The target was curlin from Dothideomycetes.

Target sequence: MKTAIIFTTLLAAFVAANPVKVEQRQTRKLSIPSPSIVAHLLGTTRVLLARDDNDTAVQANIPADGSRVSIRNNFGNLGNPVQANRGNIVSGSGSCRVFRDAGATQQVGGTLNSNGNSVSFGGLVNLNNGVIICQ

Starting minibinder sequence: DSEVKNMSDEEFEKIILRIFIKYIKEIRKVMMNSNNVKVTAKSKEHEKAQKKLEKEIRKVLKKFFKELEELLDARQ

Structure prediction before any mutation:
């Protein structure tokens, strides 16, 4: 979900809040939406994956469009190979599922929900070929 | 000001689109720079990284809306 979707989202928010016919207004001061509202409108969920045994975690913004997103490409600062024992949603709406394989057939742990609760993977899992899917 | 006041709606929309595209590019850069951010596993550090992202987005939004306000005011 590329530049066109981001553009359409921002344009829709601007038009809804600020009509194009400006001669109908006596004074104009636009309301600036909060950063969290903008992140939500951009359709992303911010996810944290953690490796507790070395006190390391990585955060990344994941599109909430159902696409398969490479964990290595987005959470590579966890290490090589990329490993984690838990995850949670830090901000945004929706839910995410973490898979240890590129085909998204071997889910680890339960679904990550926007309630912020940490989800255990049942130990340290190698996610180097894994994907995350957020919706 | 008199140029903006007298332009057609189509010309005005093109200027607005140019501004939207400019700031969408800036927001994309901020989002990309916030990916793969390493923190400690402690919850206080997750909040710090999220607040940094929010601060950078807020800076871009302030510039974006200021430009839009100036353009809208010039059309009046």
């Amino acid at each position: 979900m590329k530049t066109a979707i981001i553009f359409t989202t921002l344009l829709a928010a601007f038009v809804a809040a600020n009509p194009v016919k400006v001669e109908q207004r006596q004074t104009r001061k636009l309301s600036i939406p909060s950063p969290s509202i903008v992140a939500h409108l951009l359709g992303t969920t911010r996810v944290l994956l953690a490796r507790d045994d070395n006190d390391t975690a990585v955060q990344a913004n994941i599109p909430a469009d159902g696409s398969r997103v490479s964990i290595r490409n987005n959470f590579g600062n966890l290490g090589n190979p990329v490993q984690a024992n838990r995850g949670n949603i830090v901000s945004g709406s929706g839910s995410c599922r973490v898979f240890r394989d590129a085909g998204a057939t071997q889910q680890v742990g339960g679904t990550l929900n926007s309630n912020g609760n940490s989800v255990s993977f049942g130990g340290l899992v190698n996610l180097n070929n894994g994907v995350i899917i957020c919706q | 000001d008199s140029e903006v006041k007298n332009m057609s709606d189509e010309e005005f929309e093109k200027i607005i689109l140019r501004i939207f595209i400019k700031y969408i590019k800036e927001i994309r850069k901020v989002m990309m720079n916030s990916n793969n951010v390493k923190v400690t596993a402690k919850s206080k550090e997750h909040e710090k990284a999220q607040k940094k992202l929010e601060k950078e987005i807020r800076k871009v939004l302030k510039k974006f809306f200021k430009e839009l306000e100036e353009l809208l005011d010039a059309r009046q």

All structures and binding outcomes here were predicted from modelled interfaces, and none was measured.

## Round 1: K38N and E69M

The binder replacements K38N and E69M were worth a look, because they impaired predicted binding. In the starting design, loop residue K38 had rested against target T56 and V58, while E69 on helix 3 had hydrogen-bonded to the backbone of target L30. The variant could not be placed reliably on the target, so its contacts offered no explanation. The starting design remained the running best.

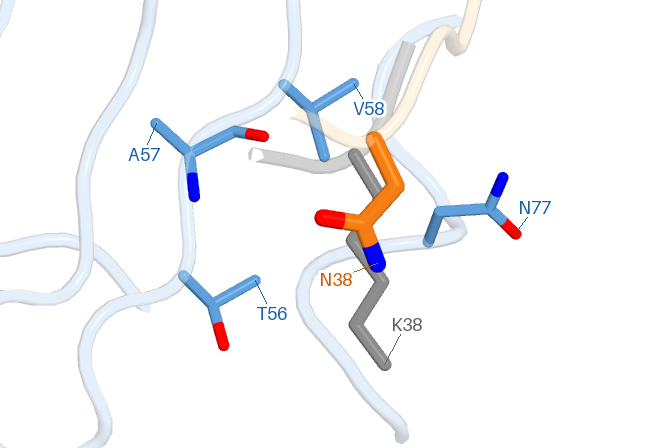
Binder K38N beside target T56, A57, V58 and N77, with the old side chain gray, the new one orange and target residues blue. Here and below, any dashes link polar atoms that lie close in one sampled model; only those that persist from model to model count as bonds in the text.

## Round 2: I21M and R75A

I21M with R75A could be thought of as neutral for predicted binding. Neither original residue had held a steady contact. Binder M21 only grazed target T3 and F7, and A75 only grazed target R25, suggesting that both positions were peripheral. Neither replacement was kept.

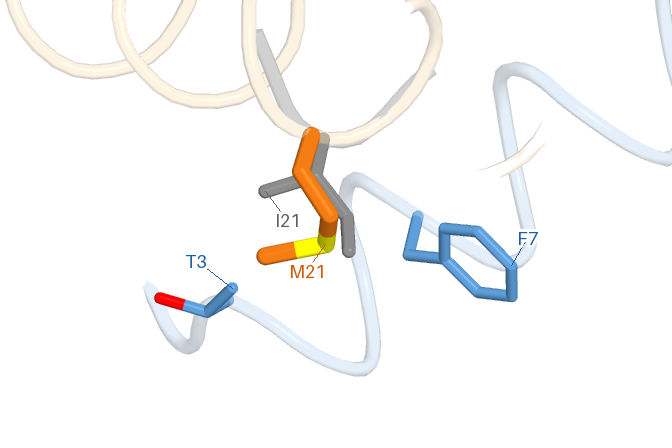
Binder I21M with target T3 and F7.

## Round 3: R28L and L68F

Given R28L and L68F, the variant was expected to roughly equal the running best in binding. On helix 2, L28 still leaned on target I6 but lacked the arginine's hydrogen bond to target T3. On helix 3, the larger F68 reached target F14 as well as L30. The loss and gain may have cancelled, and the pair was dropped.

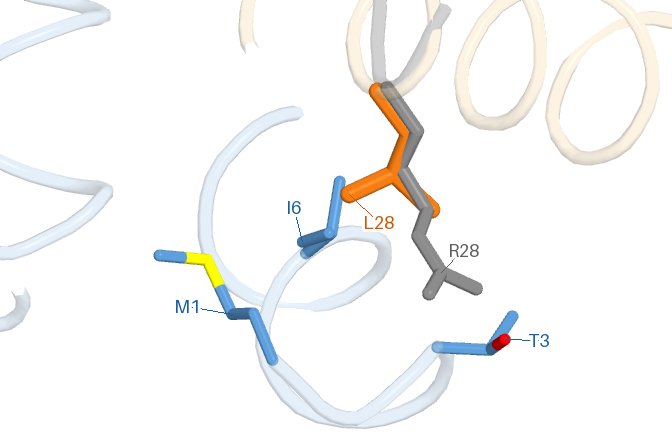
Binder R28L with target M1, T3 and I6.

## Round 4: A41T and R75L

A41T and R75L merited a note for leaving predicted binding about where it was. In the binder's loop, T41 added a side-chain hydrogen bond to target D55, but lost alanine's backbone-to-backbone pairing with that residue and its bond to target R86, plausibly an even trade. Binder position 75 still had no steady partner. The running best stood.

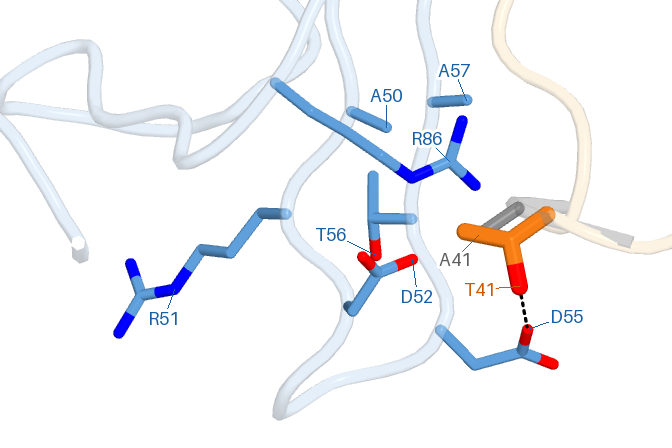
Binder A41T with target D52, D55, T56 and R86.

## Round 5: F20Q and L61K

F20Q with L61K amounted to a downgrade in predicted binding and was discarded. Binder F20 on helix 2 had nestled against target F7 and L11, and L61 on helix 3 against target I32 and V38. Putting polar side chains against two hydrophobic patches may have been costly, but no dependable arrangement emerged and neither replacement could be singled out.

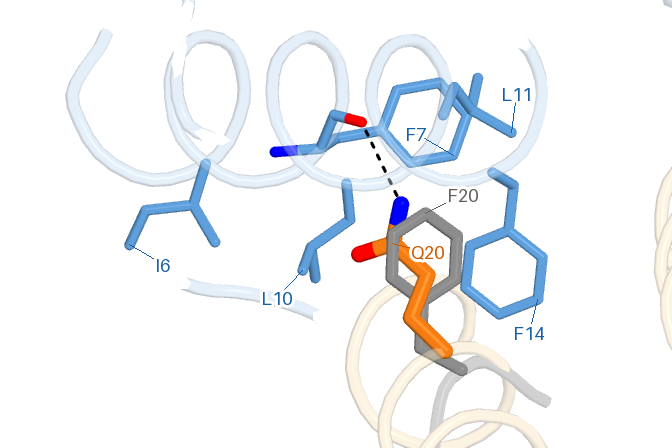
Binder F20Q with target I6, F7, L10, L11 and F14.

## Round 6: T40S and L53Q

With T40S and L53Q, the variant was expected to surpass the running best in binding. On helix 3, L53 had simply lain against target R46, whereas Q53 hydrogen-bonded to target R46 and N61. An amide can both donate and accept hydrogen bonds, which probably suited this polar site. In the loop, S40 bonded to target D55, which T40 had only brushed. Binder S34 lost its side-chain bonds to target R46 and N61, so Q53 appeared to take over those partners. Both replacements were carried forward.

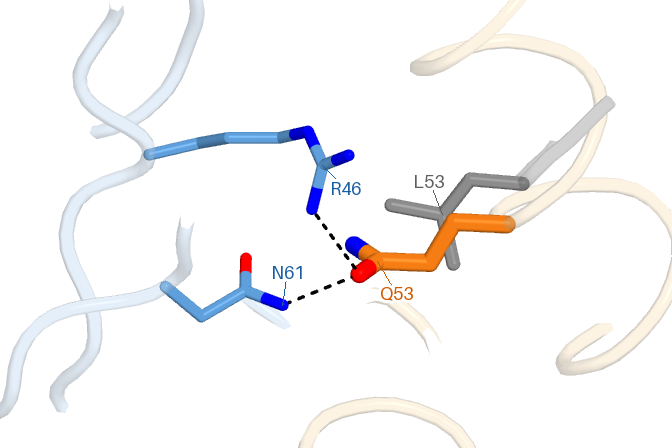
Binder L53Q with target R46 and N61.

## Round 7: Q53D and E69T

Q53D and E69T deserved a look, because they weakened modelled binding. Binder D53 formed a salt bridge with target R46 but gave up the bond to target N61. The short T69 lost glutamate's bond to the backbone of target L30 and only skimmed that loop. The new charge pair apparently did not cover these losses, and neither replacement was kept.

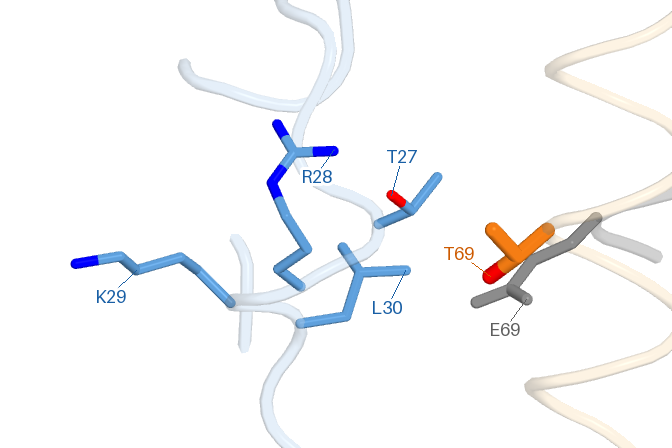
Binder E69T with target T27, R28, K29 and L30.

## Round 8: K38P and Q50N

K38P with Q50N could be thought of as an upgrade to predicted binding. Binder K38 had touched target T56, while P38 settled against target N77. Proline restricts the backbone and may have steadied the loop, although neighbouring V37 lost its backbone pairing with target Q59. Binder position 50 made only glancing contacts before and after. The contacts thus hinted at the proline, but it was not tested alone. Both replacements entered the running best.

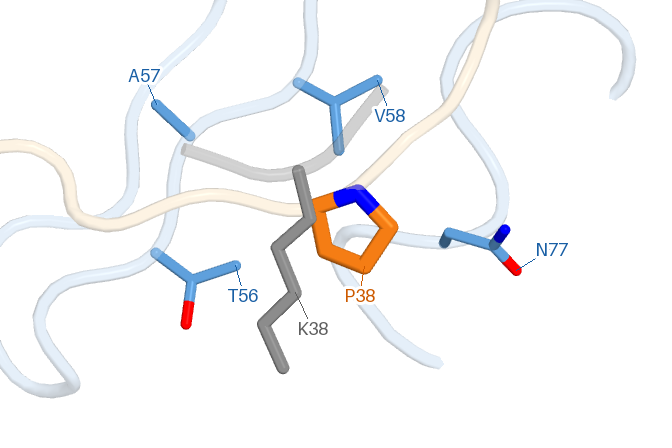
Binder K38P with target T56, A57, V58 and N77.

## Round 9: S40R and A49Y

Given S40R and A49Y, the variant was expected to fall short of the running best in binding. Binder R40 lay against target D55 without forming a salt bridge, and serine's hydrogen bond disappeared. On helix 3, bulky Y49 scarcely reached target R46. A short, well-placed hydroxyl may have served better than an opposite charge on a long, flexible side chain. The pair was dropped.

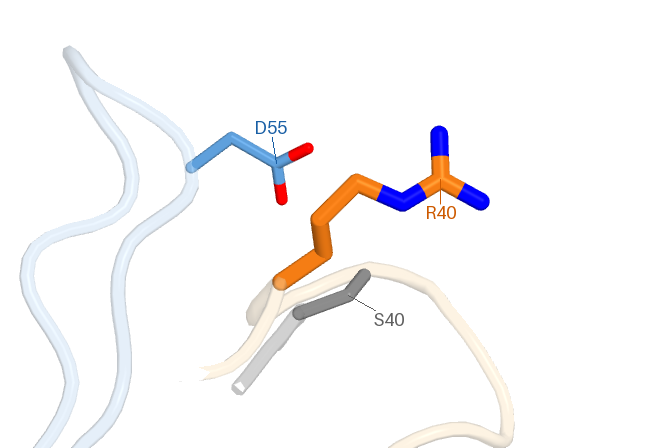
Binder S40R with target D55.

## Round 10: N36G and A41V

N36G and A41V were of interest because they hardly moved predicted binding. Binder G36 lost asparagine's side-chain contacts with target V58 and N74 through N77, yet kept backbone bonds to target Q59 and N77. Binder V41 retained a backbone bond to target D55 and met A57, but lost target R86. The loop's hold may therefore have depended substantially on its backbone. The running best was unchanged.

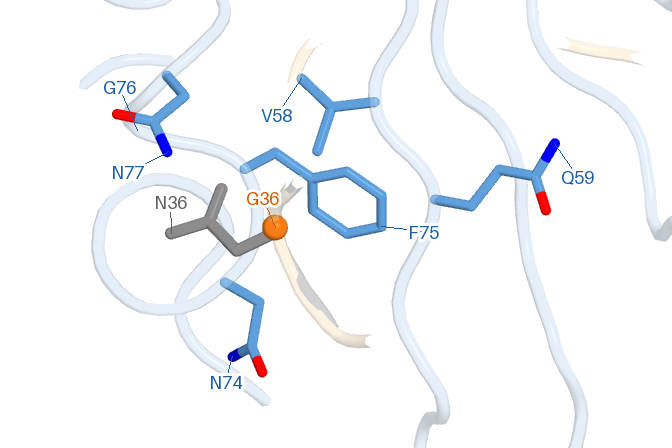
Binder N36G with target V58, Q59, N74, F75, G76 and N77.

## Round 11: K42S and L68E

K42S with L68E came out as a large downgrade in predicted binding and was discarded. Binder K42 had made only faint contact with target D55, whereas L68 had sat against target F14 and L30. A carboxylate in that greasy patch seemed the likelier cause, though the replacements were not separated and the variant gave no trustworthy complex.

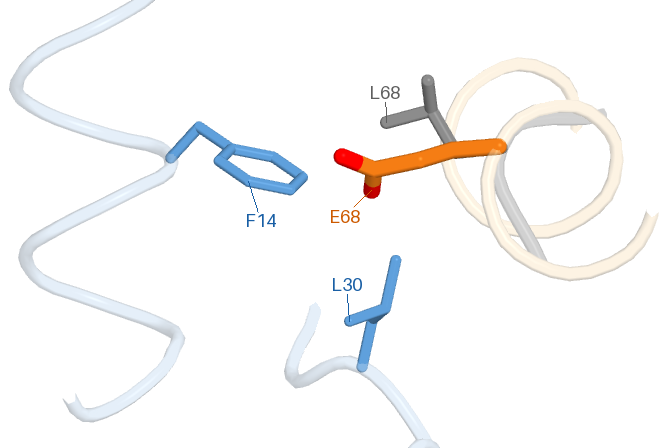
Binder L68E with target F14 and L30, the variant overlaid on the earlier design's pose.

## Round 12: I57T and E69S

With I57T and E69S, the variant was expected to trail the running best in binding. On helix 3, T57 still met target P35, though threonine offers less hydrophobic surface. Binder S69 lost the bond to the backbone of target L30, as T69 had, suggesting that small hydroxyl side chains lacked the reach. Neither replacement was kept.

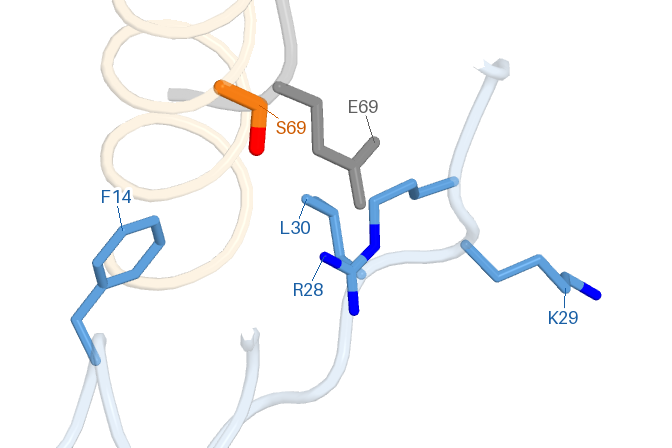
Binder E69S with target F14, R28, K29 and L30.

## Round 13: V39L and L68Y

V39L and L68Y were worth noting, because they severely impaired predicted binding. Binder V39 had lain against target A57 and paired with its backbone, and L68 had touched target F14 and L30. No reliable placement was found for the variant. Since F68 had appeared tolerated in round 3, an aromatic ring alone was an unlikely cause. Tyrosine's hydroxyl may have suited the patch poorly, or leucine may have disturbed the loop's pairing. Both were dropped.

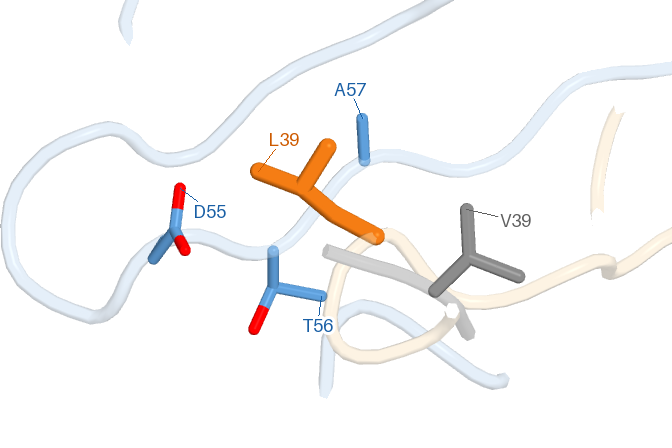
Binder V39L with target D55, T56 and A57.

## Round 14: I27V and M31N

I27V with M31N, both on helix 2, could be read as a downgrade to predicted binding. Binder V27 preserved the contact with target L42. Binder M31 had spanned target A39, T44 and N61, but N31 touched only the last and lost the backbone bond to it. Binder Q53 also lost its bond to target R46. Methionine's long nonpolar side chain may have helped seat this region. The running best stood.

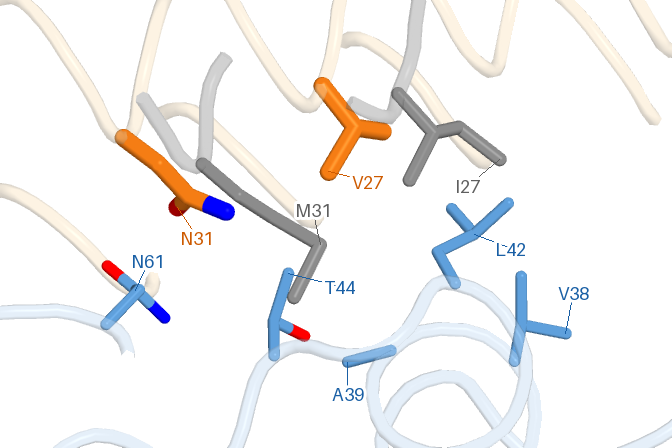
Binder M31N and I27V with target V38, A39, L42, T44 and N61.

## Round 15: F20Q and N50T

Given F20Q and N50T, the variant was expected to bind better than the running best. Binder Q20 kept phenylalanine's contacts with target L10 and L11, and added hydrogen bonds to target T8 and the L11 backbone. Where N50 had only hovered, binder T50 bonded to target Q59 and rested on V90, a site plausibly suited to threonine's hydroxyl and methyl groups. Both replacements were carried forward, with the credit unresolved. F20Q had also appeared in round 5, so suspicion for that result shifted toward L61K, although the surrounding design differed.

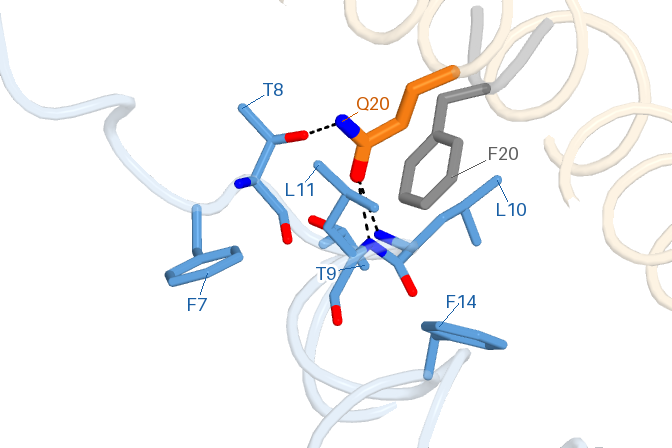
Binder F20Q with target F7, T8, T9, L10, L11 and F14.

## Round 16: V37N and E69D

V37N and E69D were worth a look, because they left predicted binding essentially unchanged. Binder position 37 only skirted target A57 through Q59 with either side chain. Binder D69 stayed against target L30 and formed salt bridges with target K21 and R25. The contacts did not explain why these brought no gain, and the pair was not kept.

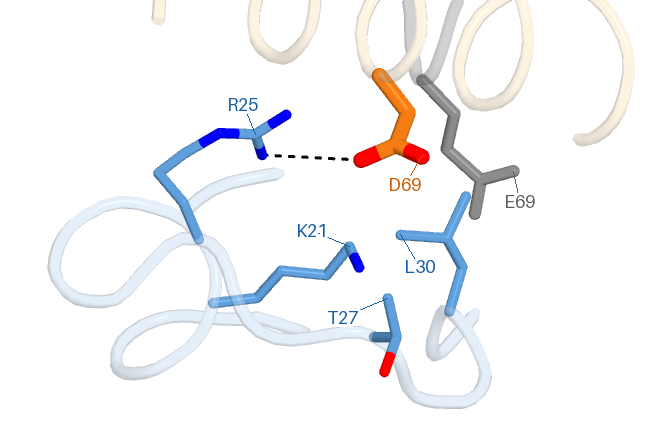
Binder E69D with target K21, R25, T27 and L30.

## The overall best

The round 15 design finished best, with predicted binding far better than the start's and a confidently modelled interface. It carried F20Q, K38P, T40S, Q50T (by way of N50) and L53Q.

Final sequence: DSEVKNMSDEEFEKIILRIQIKYIKEIRKVMMNSNNVPVSAKSKEHEKATKKQEKEIRKVLKKFFKELEELLDARQ

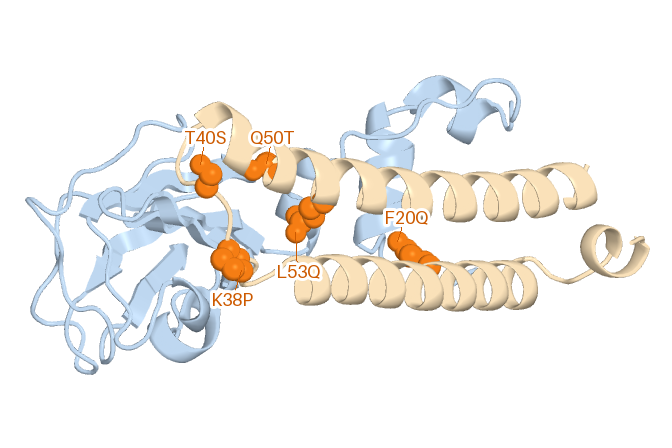
The whole final complex, with the target pale blue, the binder pale orange and side chains that differ from the start as orange spheres.

## What the target wanted

The predictions favored a binder loop running along target D55 through N61, held by backbone bonds from binder positions 36, 39 and 41, with proline at 38, valine at 39 and serine at 40. They also favored neutral hydrogen-bonding side chains on the helices: Q20 for target T8 and the L11 backbone, T50 for target Q59, and Q53 for target R46 and N61.

Elsewhere they favored hydrophobic side chains: binder M31 against target A39, I57 against target P35, L61 against target I32 and V38, and leucine or phenylalanine at 68 against target F14. Binder position 69, beside target L30, fared best with an acidic residue.

Because replacements came in pairs, the choices to avoid remained inferences. In the binder, these were charge at 61, a charged or hydroxyl-bearing side chain at 68, small polar residues at 31, 57 or 69, aspartate at 53, and extra bulk at 39 or 40. An added salt bridge was no guarantee of better predicted binding.